A helical minibinder against 4-diphosphocytidyl-2-C-methyl-D-erythritol kinase

This site on the Prochlorococcus enzyme 4-diphosphocytidyl-2-C-methyl-D-erythritol kinase mixes small nonpolar patches with polar loops and charged side chains of both signs. A binder has to cover the patches while compensating any polar groups it cuts off from water. Here a 65-residue minibinder is edited in successive mutants, each made from and compared with the best design so far, called the reference. All structures and outcomes are computed, with each verdict resting on a score for the predicted interface rather than on an experiment.

Target sequence: MVPSKANEDFLIANAHAKINLHLEVLGIRSDGFHELAMVMQSINLSDQLKMIKRVDNTINLKSNNKEISNGDDNLIIKAAKLLRNKVENQELGVDIELEKNIPIGAGLAGGSTDAAATLLGLNKLWKLNLKIDELENLSKEIGSDIPFCISGGRQICFGRGEILEKLKFDQIQLGLVLVKDPSIQVSTPVAYKKYKEQFGESYLEDDRDFEIKRNSIRSIDWSDQSLFDNRKEIQNDLQKSIRPMTPEVEKSLNLLSSLPDSRLVSMSGSGPSCFALFQNYDQANKVLKEHVNEFERAGLSAWACSMMSNGVELRNEFT

Starting binder: SEFEELMDELEYLYDNMDNFTPKDAMDALADIMKKFKESDLSPEQQQYFLEFYRFVLRIVLRRMR

The starting design, which is the first reference, meets the target with helices 1 and 3. On helix 1, binder F3 rests on target F33, while E11 and D15 reach target K193. On helix 3, binder Y48, F52 and F55 cover target F33, P189, V190 and S187 between them. Polar contacts join binder E44 to target S144 and R160, Q47 to target K78, E51 to the backbone of target T188, and R54 to target D73.

1. E to R at position 51, on helix 3, is inferior by the score. In the reference, the glutamate hydrogen bonds to the backbone of target T188 and lies against P189. With arginine, the binder cannot be placed reliably, so its new contacts are unknown. A likely explanation is that this backbone site needs a hydrogen bond acceptor, which the long, positive arginine side chain does not offer. The edit is dropped.

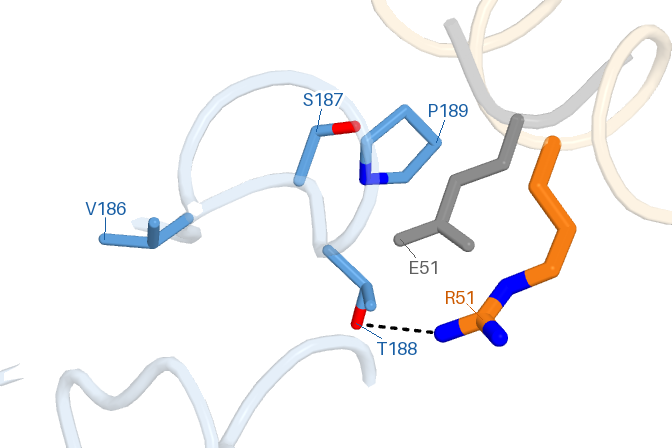
E to R at binder position 51 near target S187, T188 and P189, with the old side chain gray, the new one orange and target residues blue. Here and below, any dashes link polar atoms that lie close in one sampled model; the description keeps to bonds found in a majority of the models.

2. E to N at position 11 and Q to E at position 47 together leave the score about level. On helix 1, asparagine lies against target K193 as glutamate did. On helix 3, Q47 touches target L75 and hydrogen bonds to K78, whereas E47 only grazes D73 and K78. The salt bridge from binder R54 to target D73 also disappears. These contacts may matter little, although the pairing could hide offsetting effects. Neither edit is kept.

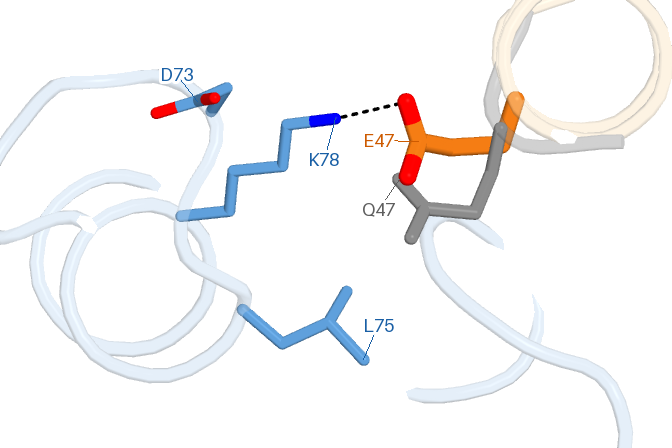
Q to E at binder position 47, with target D73, L75 and K78.

3. With P to F at position 43, the mutant is superior by the score. The proline, at the start of helix 3, hardly reaches target E141. Phenylalanine extends to target L75, K78 and I142, where two aliphatic side chains and the hydrocarbon stem of a lysine make a suitable surface for an aromatic ring. Covering this patch probably accounts for the gain, and the mutant becomes the reference.

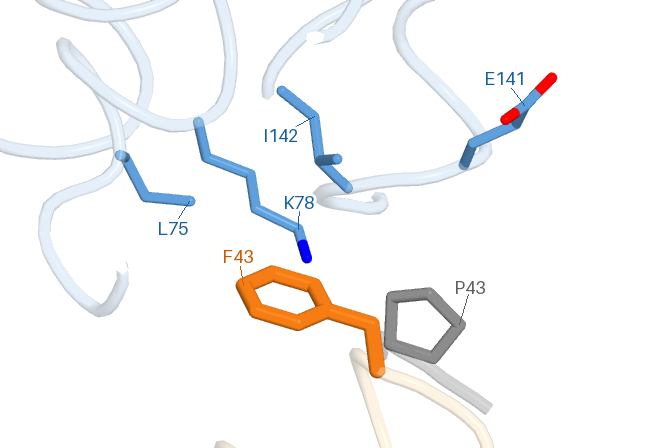
P to F at binder position 43, with target L75, K78, E141 and I142.

4. Changing E to D at position 51 also proves superior by the score. Aspartate retains the hydrogen bond to the target T188 backbone and the contact with P189, and it now both touches and hydrogen bonds to S187. The carboxylate, held one carbon closer to the helix, seems to fit this polar spot better. Taken with the arginine result, this suggests a preference for a short acceptor. D51 joins F43 in the reference.

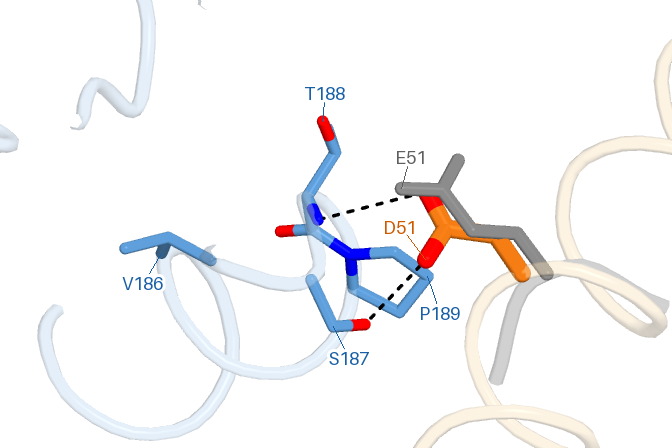
E to D at binder position 51, with target S187, T188 and P189.

5. D to M at position 15, on helix 1, gives a far inferior score. The aspartate forms a salt bridge with target K193, though it also sits near the like charge of target E197. Methionine removes both the attraction and the possible repulsion, and the prediction no longer settles on a trustworthy arrangement. The salt bridge is apparently worth more than relief from the neighboring acid. D15 stays.

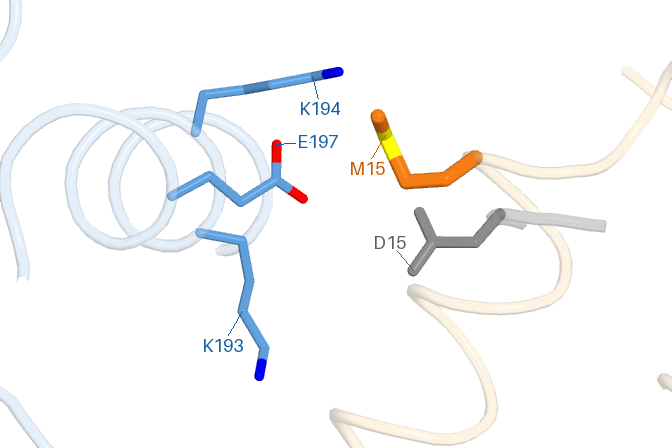
D to M at binder position 15, with target K193, K194 and E197.

6. The mutant with D to V at position 15 is likewise far inferior by the score. Valine cannot pair with target K193, and again the binder's placement is uncertain. Since a long, flexible side chain and a short, branched one fare alike, the lost carboxylate is a more plausible cause than either shape. The reference is unchanged.

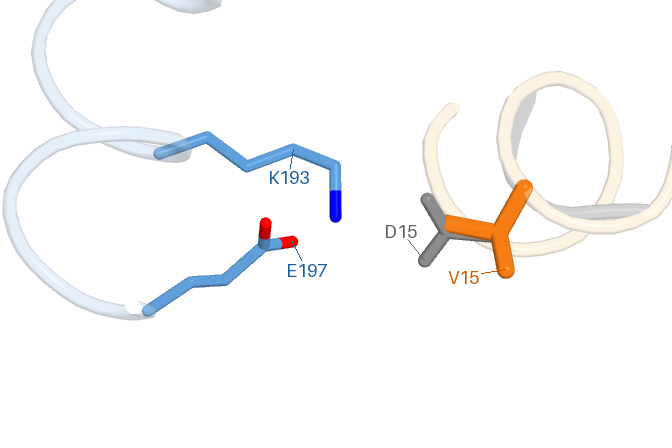
D to V at binder position 15, laid onto the reference's pose, with target K193 and E197.

7. For Y to R at position 14, the result is far inferior by the score. In the reference, this helix 1 tyrosine lies against target K193 and K194. The arginine mutant yields no dependable model of the complex. Putting a positive charge beside two lysines, while removing a ring that can rest on their stems, is a reasonable explanation, though the two effects cannot be separated. Y14 is retained.

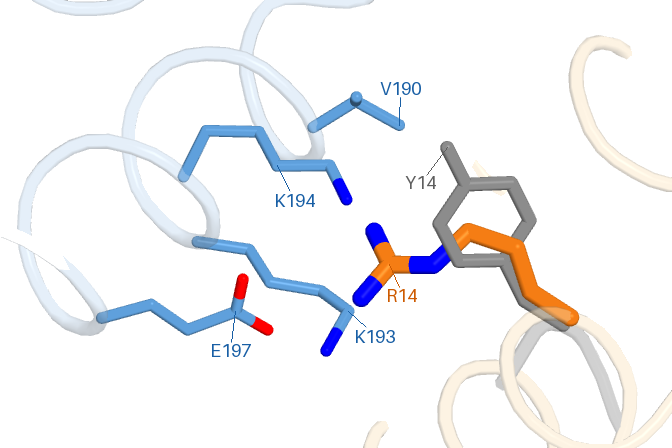
Y to R at binder position 14, laid onto the reference's pose, with target V190, K193, K194 and E197.

8. F to M at position 52, combined with V to I at position 56, is superior by the score. Both positions are on helix 3. Methionine covers target P189 and V190 as phenylalanine did, and neither residue at 56 makes a consistent target contact. Elsewhere, binder Y14 gains a contact with target V190, and R58 with target Q185. A flexible methionine or altered packing within the binder may let the helices settle differently, but neither edit can be credited alone. Both enter the reference.

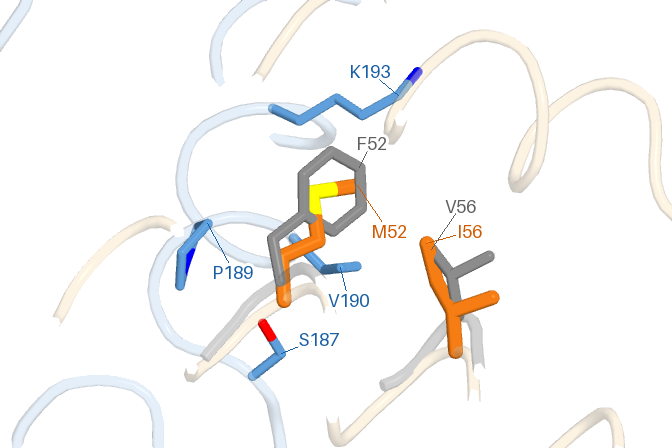
F to M at binder position 52 and V to I at position 56, with target S187, P189, V190 and K193.

9. Shortening E to D at position 11 makes the design inferior by the score. Both acids lie against target K193, and the contact between binder R58 and target Q185 is lost. The local contacts do not explain the decline. Length alone is a doubtful cause, since the similarly short asparagine was tolerated in mutant 2, albeit alongside another edit. E11 stays.

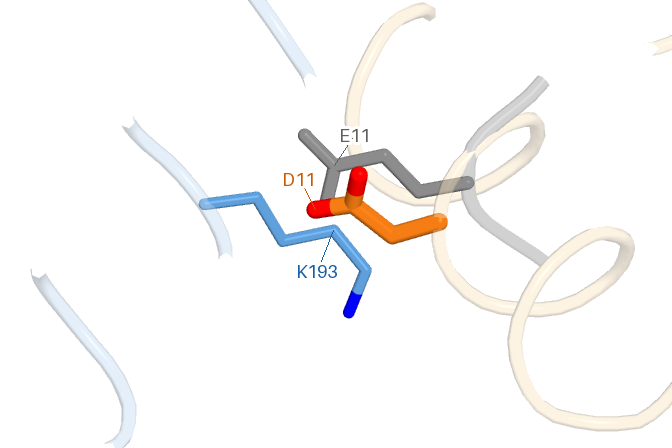
E to D at binder position 11, with target K193.

10. E to Y at position 11 scores about the same as the reference. Tyrosine keeps the contact with target K193, while binder E4 gains one with target G32 and Y14 loses one with K194. Position 11 thus appears not to need a negative charge, unlike position 15 beside the same lysine. The edit is not carried forward.

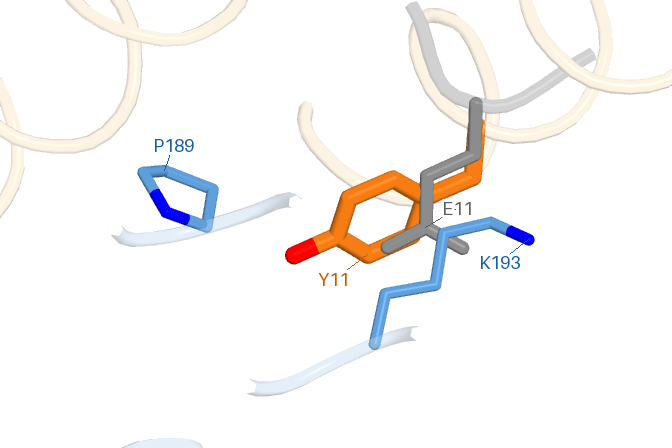
E to Y at binder position 11, with target P189 and K193.

11. E to P at position 44 makes little difference to the score. The glutamate hydrogen bonds to the side chain and backbone of target S144 and forms a salt bridge with R160. Proline gives these up and rests against target E141. The polar network may barely repay the cost of shedding water, and proline is generally tolerated in the first turn of a helix, as here on helix 3. The reference keeps E44.

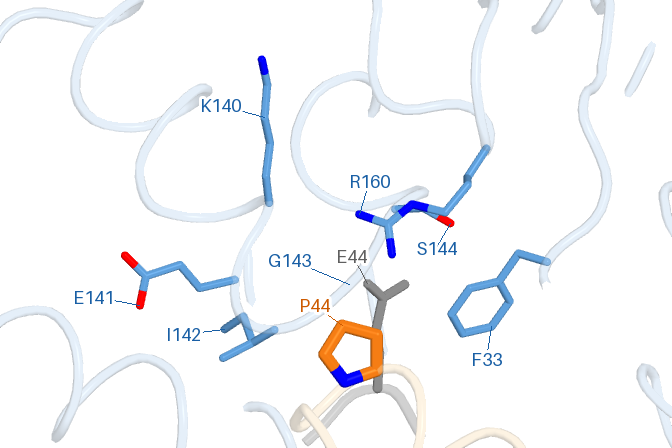
E to P at binder position 44, with target E141, S144 and R160.

12. Replacing Y with Q at position 48 leaves the mutant far inferior by the score. Glutamine still reaches target F33 and P189 from helix 3, and binder E44 gains a contact with F33. The partners are therefore preserved, but a narrow polar amide probably covers these two nonpolar rings much less well than a broad aromatic face does. Y48 remains.

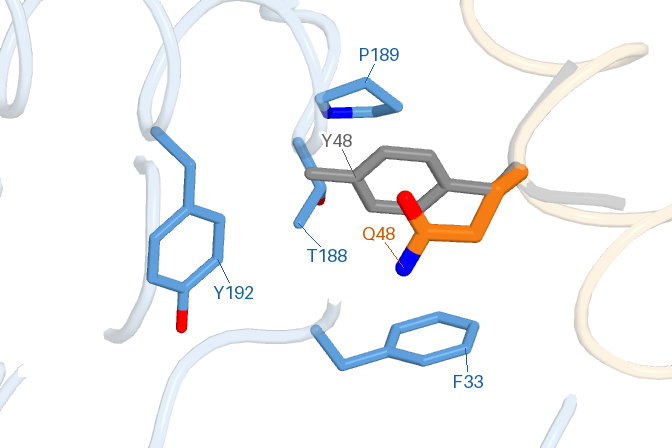
Y to Q at binder position 48, with target F33, T188, P189 and Y192.

13. E to I at position 4, early in helix 1, comes out superior by the score. Glutamate only brushes target G32, whereas isoleucine sits against it, and binder F3 now touches G32 too. The contact between binder R58 and target Q185 is lost. Glycine leaves its backbone exposed, and a nonpolar side chain can plausibly cover it at less cost than a charged one. This mutant becomes the reference.

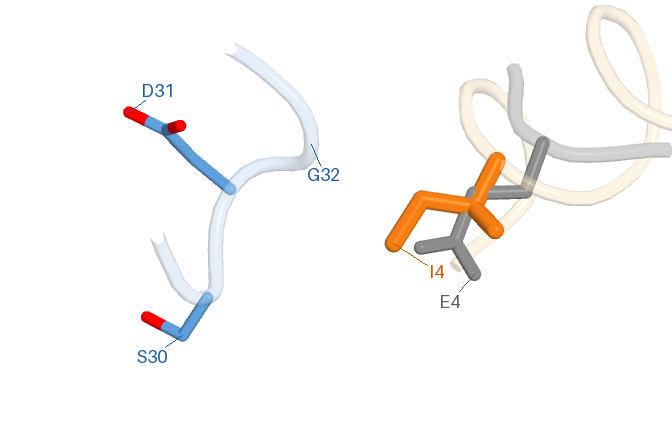
E to I at binder position 4, with target S30, D31 and G32.

14. F to Y at position 55 with V to T at position 60 is roughly equal to the reference by the score. Both edits introduce a hydroxyl on helix 3. Tyrosine lies on target S187 and V190 just as phenylalanine does, and position 60 has no lasting target contact either way. The hydroxyls appear to add nothing at the interface, and neither edit is kept.

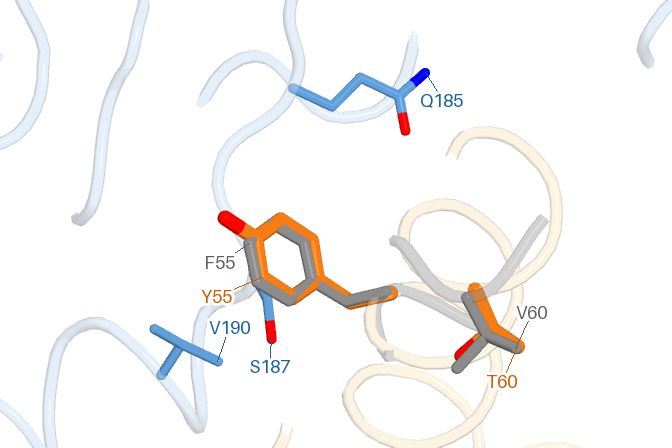
F to Y at binder position 55 and V to T at position 60, with target Q185, S187 and V190.

The best design is mutant 13, which carries I4, F43, D51, M52 and I56. It is far superior to the starting design by the score, and its interface is predicted with confidence.

Final binder: SEFIELMDELEYLYDNMDNFTPKDAMDALADIMKKFKESDLSFEQQQYFLDMYRFILRIVLRRMR

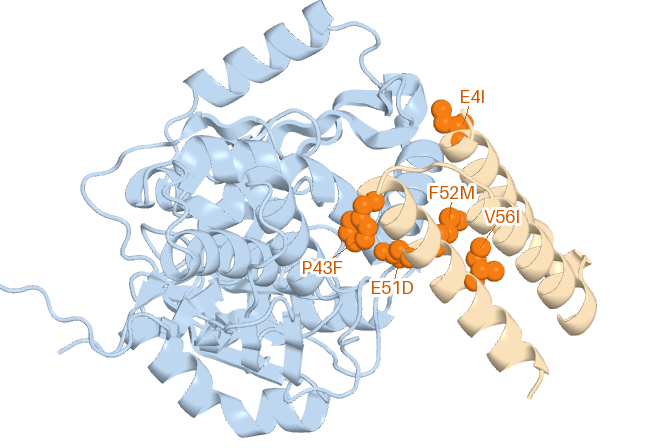
The final complex, with the target pale blue, the binder pale orange and the side chains that differ from the start as orange spheres.

For this target, the predictions favor broad nonpolar coverage supported by well-placed acids. On helix 3, they favor aromatic rings at position 48, against target F33 and P189, and at position 43, against target L75, K78 and I142. Binder M52 and F55 extend the coverage over target P189, V190 and S187, although methionine was tested only together with I56. On helix 1, they favor a nonpolar residue at position 4, joining F3 over target G32, and tyrosine at position 14, against target V190, K193 and K194.

The favored acids are aspartates at binder position 15, pairing with target K193, and at position 51, hydrogen bonding to target S187. Positions 44 and 11 look more tolerant, apart from aspartate at 11. The changes predicted to weaken binding, and so best avoided, include arginine at 14 or 51, a nonpolar replacement for D15, and glutamine in place of the ring at 48.